A methionine on a helix of the target, a nuclear pore complex subunit from Microscillaceae, lies amid the site that this nanobody covers. All structures and binding effects described here come from computation rather than measurement.

Target sequence: MLDNIRIKATAKTPEVSFNYDKGELEIIGRSIPENSYQFYEQLLSWLDTYATAPKDKTTVVFKLEYFNTSSSMYILSILKKIEKIYNAGYATQVKWFYESEDEDMLQTGEDLRQVVKMPVEMIEIDENA

Starting nanobody, numbered sequentially along the chain: QVQLQESGGGSVQAGGSLRLSCVASGSTLIPFEMDWYRQAPGKQRELVAGIEIFGYPDYGDFVKGRFTISRDNAKNTVYLQMDSLKPEDTAVYYCAALFVTANLRGYDYWGHGTQVTVSS

Backbone model:
């Protein structure tokens, strides 16, 4: 039995909502945790269990203002676990949000797209429009 | 600059064991993922096992619990313990490593391969 994850955002850690019943996974906010292992290990563990019996379609949202180097490796590890689900023949939808003026976040999403096999949808947030 | 050096290959009788090692050198970065692939003559190269920087393994379907991958990040080394070997496991085994920069740019490197021969 796989319980949902709900973590409230802090100044240093993102909001997380991993919903098994809907196949909807969200990470939103800032990621500069003092202990990246402690924060992300629970998410990676959940994904290992989820991958044994995933939903027919899994939607993953990254809407990050900023993240540090240690977080970036865990974000890629999350994406690699989604890639396993994709390779097993299940539908995946990965959405990478970035603000219009954030060229670094845009480039990061493009670089991640090159490292994984499932499609990654780049979604612009235009807060000045 | 980055070099991958495999070792531990050789000949063994069916039912035997081998342990492959691969050392990544020429970078101060720890590889994000290290993999073993194999290729038999006339066959496509196929994933045997992979292990990412946090120790989460992945295995090809044909492994069926016979092989175990592990890594030692302090030594930038990946190991493949191969038990219950079958003649069908005869192939050249290649080490591959994915290095990822802080900006999430990926760079793949491959070793030259080591021969594993399993006789009946």
């Amino acid at each position: 039995m796989l319980d949902n994850i709900r973590i409230k955002a802090t100044a240093k850690t993102p909001e997380v909502s991993f919903n098994y019943d809907k196949g909807e996974l969200e990470i939103i906010g800032r990621s500069i945790p003092e202990n990246s292992y402690q924060f992300y290990e629970q998410l990676l563990s959940w994904l290992d269990t989820y991958a044994t019996a995933p939903k027919d379609k899994t939607t993953v949202v990254f809407k990050l203002e900023y993240f540090n180097t240690s977080s970036s490796m865990y974000i890629l590890s999350i994406l690699k676990k989604i890639e396993k689900i994709y390779n097993a023949g299940y539908a995946t939808q990965v959405k990478w949000f970035y603000e219009s003026e954030d060229e670094d976040m845009l480039q990061t999403g493009e670089d991640l797209r090159q490292v994984v096999k499932m499609p990654v949808e780049m979604i612009e947030i235009d807060e000045n429009a | 600059q980055v070099q991958l050096q495999e070792s531990g290959g050789g000949s063994v009788q069916a039912g035997g064991s081998l342990r492959l090692s691969c050392v990544a050198s020429g970078s101060t970065l720890i590889p994000f993922e290290m993999d073993w692939y194999r290729q038999a003559p006339g066959k496509q190269r196929e994933l045997v096992a992979g292990i990412e920087i946090f120790g989460y393994p992945d295995y090809g379907d044909f492994v069926k619990g016979r092989f175990t991958i592990s890594r030692d990040n302090a030594k930038n080394t990946v190991y493949l313990q191969m038990d219950s070997l079958k003649p069908e496991d005869t192939a050249v085994y290649y080490c591959a490593a994915l290095f990822v920069t802080a900006n999430l740019r990926g760079y793949d490197y491959w070793g030259h391969g080591t021969q594993v021969t399993v006789s009946s």

That methionine, M73, meets the binder's F32, F54 and V100. Binder E33 forms a salt bridge with target K80, while CDR3 reaches toward target L112. The starting nanobody serves as the current lead.

The first mutant changes Y to L at position 56 in CDR2 and T to N at 101 in CDR3. Y56 rests against target L44, D48 and K81; T101 grazes M73. With these substitutions, the binder is expected to bind less tightly. No reliable pose emerges, though leucine may be too small to replace the ring.

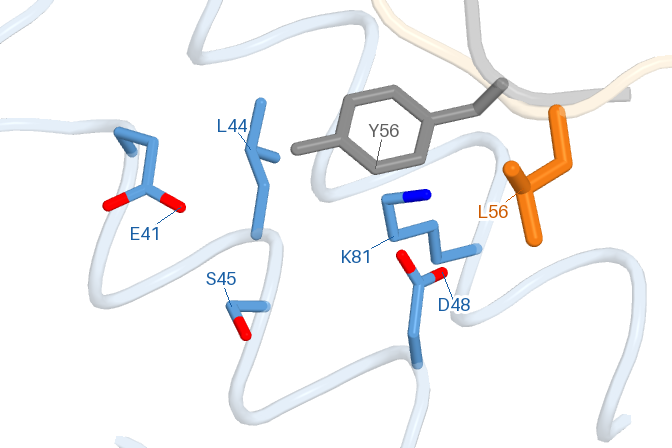
Y to L at position 56 near target L44, D48 and K81, with the old side chain gray, the new one orange and target residues blue. Only one of the repeated predictions is pictured each time, with dashes for its possible hydrogen bonds; the description keeps to bonds found in a majority of the models.

In CDR2, E to N at position 52 accompanies Y to Q at 56, replacing a hydrogen-bond partner of target S77 and the ring beside L44. Per the model, binding moves downward. The placement is uncertain; asparagine may fall short of S77, and glutamine offers little hydrophobic surface.

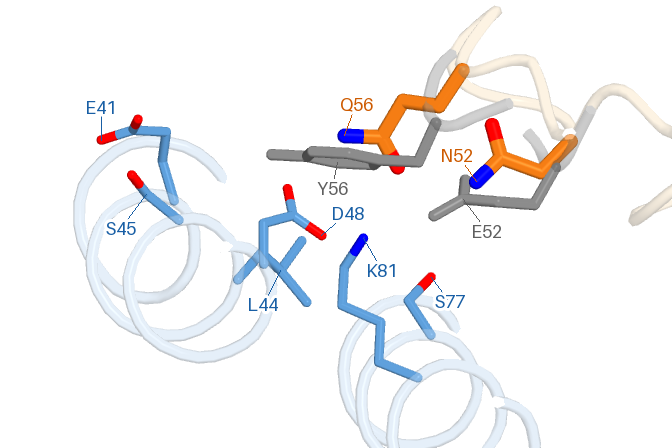
E to N at 52 and Y to Q at 56, with target L44, D48, S77 and K81.

A CDR3 mutant carries L to N at position 104, R to Y at 105 and G to H at 106. L104 nestles among target F67, S72, T108 and L112, R105 pairs with D111, and G106 skims V115. This binder should bind far less avidly than the current lead. It cannot be docked with confidence, plausibly because both a hydrophobic anchor and a complementary charge are gone.

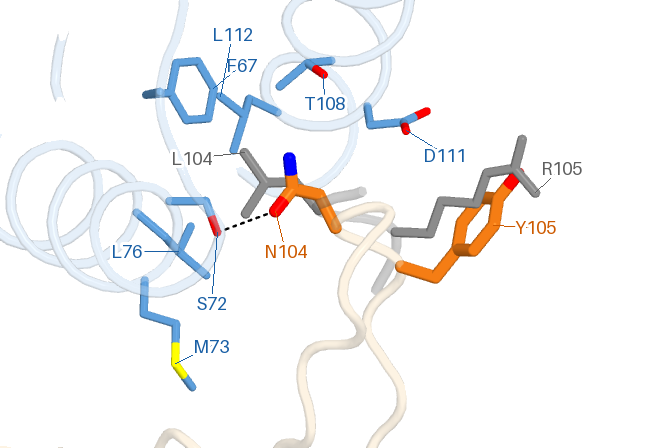
L to N at 104 and R to Y at 105, with target F67, T108, D111 and L112.

Next come P to A at position 57, which lightly brushes target K84, and R to K at 105, the salt-bridge partner of D111. Once both are in the sequence, predicted affinity is higher, and this mutant becomes the current lead. The A57 backbone hydrogen-bonds to K84, while K105 touches D111 without the bridge. Removing proline may let CDR2 settle, although neither substitution is tested alone.

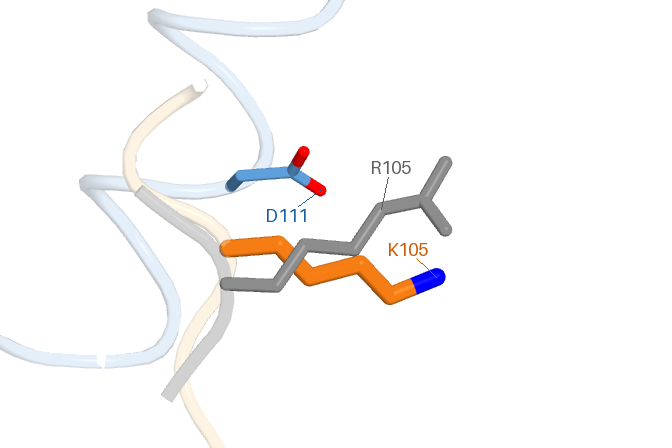
R to K at 105 beside target D111.

A to P at position 57 and K to G at 105 alter those same contacts with target K84 and D111. The binder is expected to bind less tightly. The backbone hydrogen bond disappears, glycine hardly reaches D111, and binder L104 loses F67 and T108. A long side chain at 105 may help seat its neighbor.

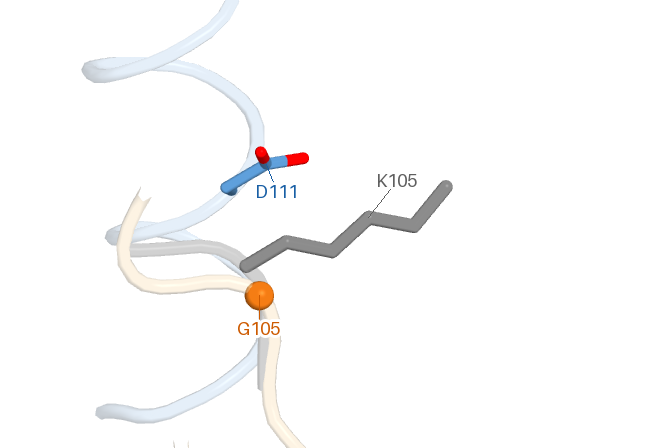
K to G at 105 beside target D111.

Another mutant combines Y to V at position 56, which lies against target L44 and K81, with L to P at 98, which touches V115. Modelled binding drops sharply, and no dependable pose is found. Valine has little reach, and proline could distort the base of CDR3.

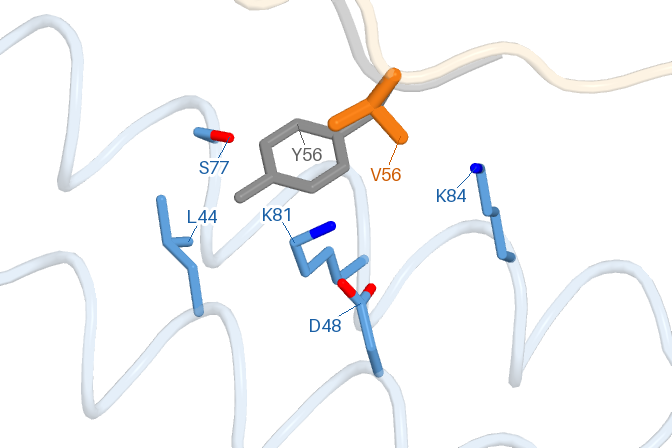
Y to V at 56, laid onto the earlier design's pose, with target L44, D48 and K81.

A to T at position 57 is paired with D to R at 108 in CDR3. The alanine's backbone bonds to target K84; the aspartate has no lasting contact. This binder should bind far more avidly, and it takes over as the current lead. T57 keeps the backbone bond, while R108 sits near target K80, another positive charge. These contacts do not explain the gain, though branched threonine might steady CDR2.

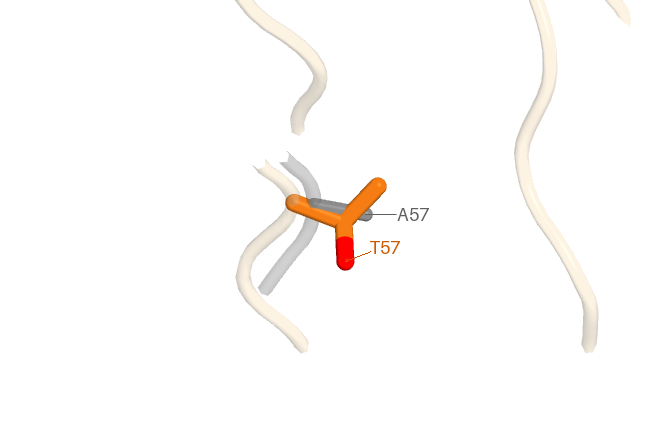
A to T at 57, with no target residue near enough to draw.

The following mutant has F to H at position 54, F to Y at 99 and Y to F at 107. Only F54 consistently meets the target, at M73, Y74 and S77. Predicted affinity is lower. H54 retains M73 and Y74, but both it and binder F32 lose S77, and the other new residues remain uninvolved. The smaller, polar ring probably covers this patch less well.

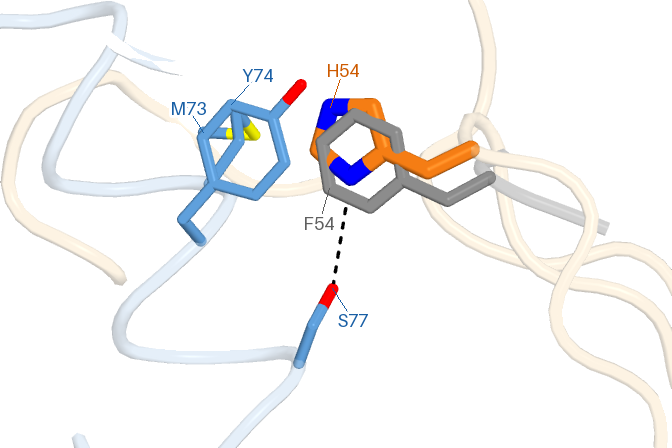
F to H at 54 with target M73, Y74 and S77.

F to H at position 54 and Y to F at 107 recur, now with T to A at 57, whose backbone bonds to target K84. The binder is expected to bind much less tightly. H54 hydrogen-bonds to S77 and binder D58 gains a salt bridge with K84, yet A57 loses contact. The steeper decline than in the previous mutant hints that threonine matters, although the two also differ at 99.

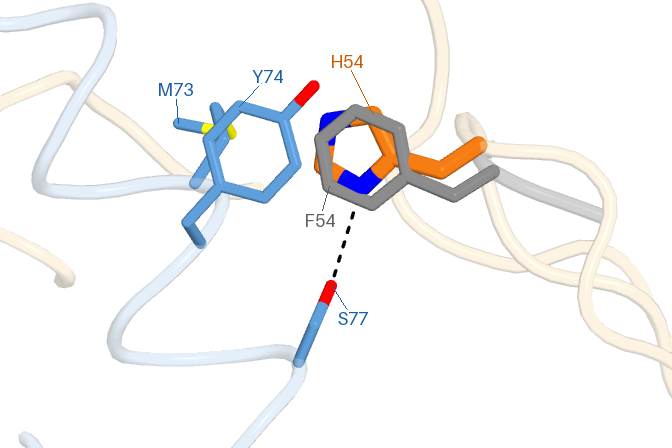
F to H at 54 in this mutant, with target M73, Y74 and S77.

In CDR1, L to G at position 29 and P to L at 31 join Y to F at 107 in CDR3. None of the old residues regularly touches the target. Per the model, binding moves upward, making this the current lead. The new residues also stay clear, but binder I30 now meets M73, and L104 trades F67 for L76. A more flexible CDR1 may be what brings I30 into place.

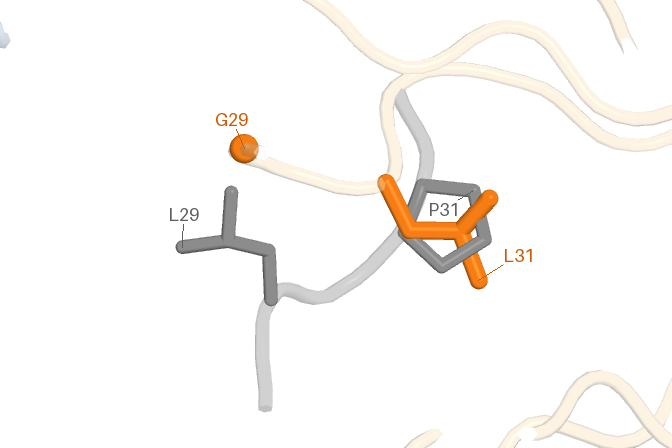
L to G at 29 and P to L at 31, with the old binder laid onto the new pose and no target residue near enough to draw.

A further mutant brings I to L at position 30, Y to R at 56 and L to Y at 104. I30 touches target M73, Y56 meets L44 and K81, and L104 contacts S72, L76, T108 and L112. It should bind far less avidly than the current lead. L30 keeps M73, and R56 forms salt bridges with E41 and D48 but approaches the positive K81. Y104 loses L76 and L112, and binder E52 no longer bonds to S77. Tyrosine may be too bulky at 104, a cost that exposed salt bridges seemingly cannot repay.

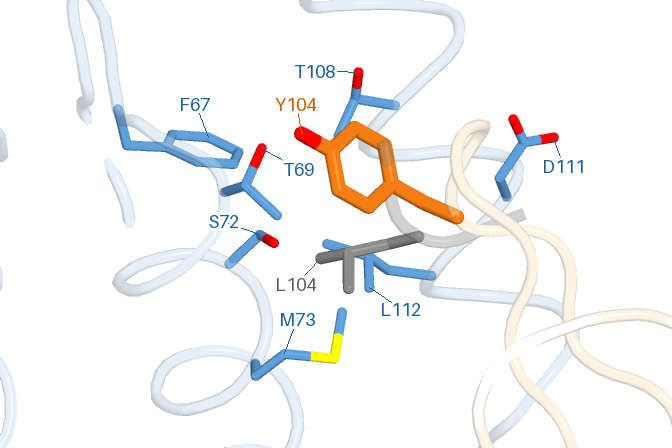
L to Y at 104 with target S72, T108 and L112.

E to I at position 52 replaces the hydrogen-bond partner of target S77, and V to I at 100 enlarges a residue lying against M73 and L76. With both present, computed affinity is lower. I52 touches S77 but cannot bond to it, and I100 loses M73, although binder L104 regains F67. Either the missing bond or the added bulk could be responsible.

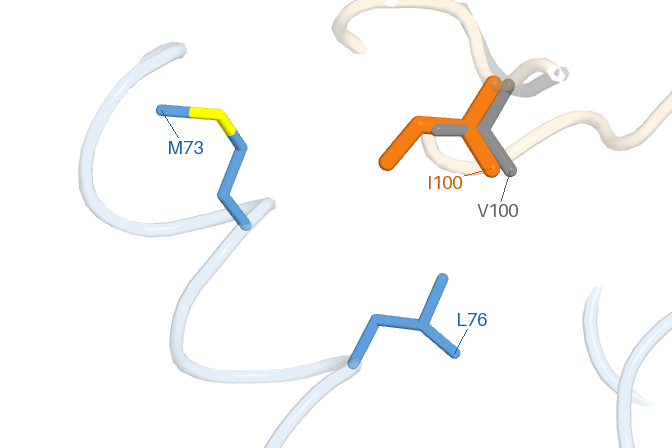
V to I at 100 with target M73 and L76.

F to W at position 32 comes with E to Q at 52 and Y to Q at 56. F32 spans target M73, L76, S77 and K80, E52 bonds to S77, and Y56 covers L44 and K81. The binder is expected to bind much less tightly. W32 keeps the same neighbors, but Q52 exchanges its bond for contact with K80, and Q56 only grazes K81. Binder D58, V100 and N103 also lose contacts, suggesting that the whole interface shifts.

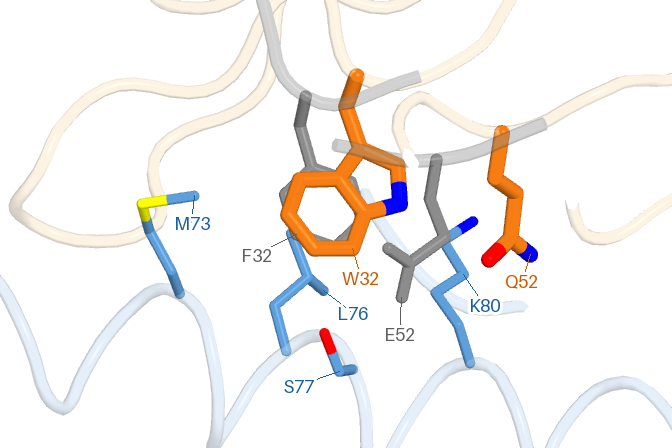
F to W at 32 and E to Q at 52, with target M73, L76, S77 and K80.

D to G at position 58 removes a side chain resting on target K84, while V to L at 100 alters the contact with M73 and L76. Modelled binding falls steeply. G58 disengages, L100 loses M73, and the backbone bonds from binder A102 to S72 and N103 to T108 vanish. As with isoleucine, a larger residue at 100 may displace CDR3.

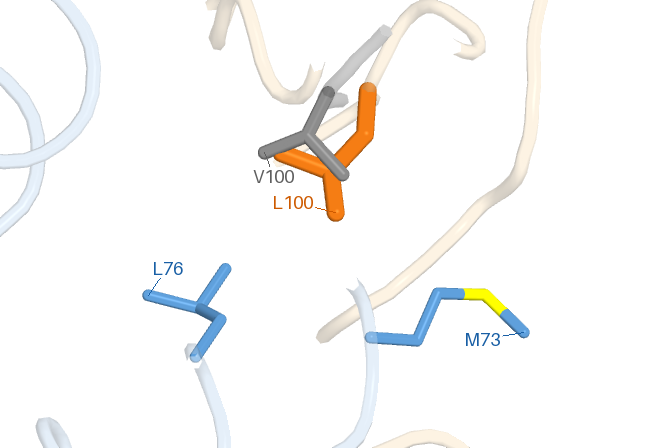
V to L at 100 with target M73 and L76.

F to Y at position 32 adds a hydroxyl to the ring beside target M73, and N to I at 103 replaces a residue with a backbone bond to T108. This binder should bind far less avidly. Y32 hydrogen-bonds to S77 but leaves M73, while I103 only skims T108 and D111. The hydroxyl may draw the ring away, and isoleucine may disfavor the loop's turn.

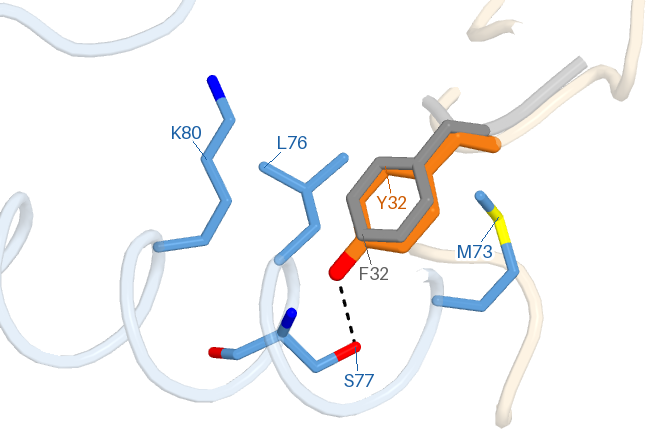
F to Y at 32 with target M73, L76, S77 and K80.

G to L at position 29 is combined with N to H at 103 and K to R at 105. G29 stays off the target, N103 bonds to T108, and K105 touches D111. Predicted affinity is much lower, with no trustworthy pose. Since earlier leads accommodate L29 and R105, suspicion falls on H103, though this is unproven.

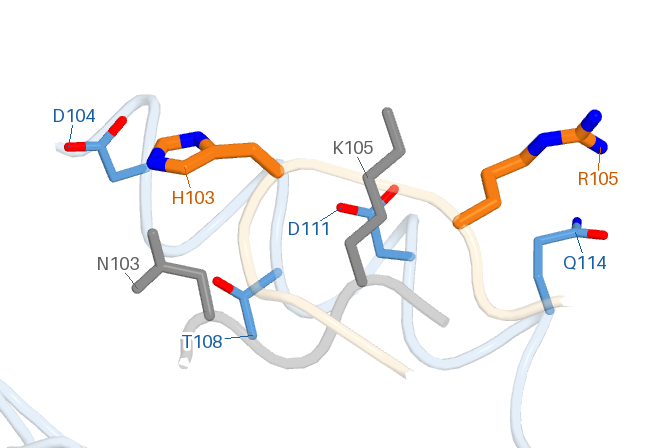
N to H at 103 and K to R at 105, laid onto the earlier design's pose, with target T108 and D111.

The best design overall carries G29, L31, T57, K105, F107 and R108. It has a confidently modelled interface and is predicted to bind far more tightly than the starting nanobody.

Final sequence: QVQLQESGGGSVQAGGSLRLSCVASGSTGILFEMDWYRQAPGKQRELVAGIEIFGYTDYGDFVKGRFTISRDNAKNTVYLQMDSLKPEDTAVYYCAALFVTANLKGFRYWGHGTQVTVSS

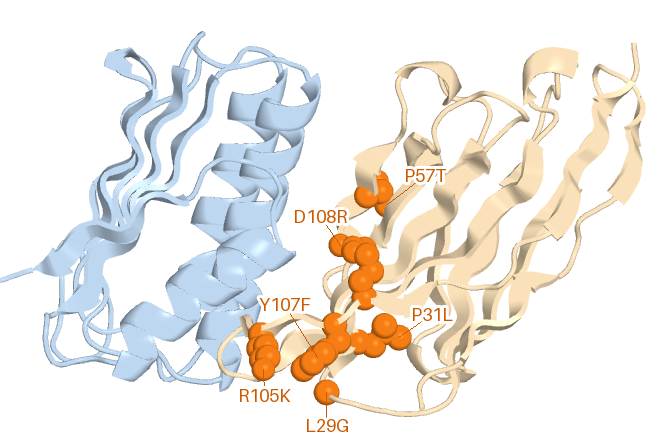
The final complex, with the target pale blue, the binder pale orange and side chains that differ from the start as orange spheres.

The predictions favor hydrophobic cover over target M73 and L76, supplied by binder I30, F32, F54 and a compact V100, with leucine at 104 reaching L112 and tyrosine at 56 lying against L44 and K81. Around this core, they favor acidic residues at binder 33, 52 and 58, facing K80, S77 and K84, lysine at 105 beside D111, and a CDR3 shape that lets A102 and N103 make backbone bonds. Gains accompany peripheral substitutions, including threonine at 57 and the changes in CDR1.

Because every mutant combines substitutions, individual preferences remain inferences. The predictions argue against more polar rings at 32 and 54, extra bulk at 100 and 104, replacing E52, Y56 or N103, and trading hydrophobic fit for additional hydrogen bonds or salt bridges.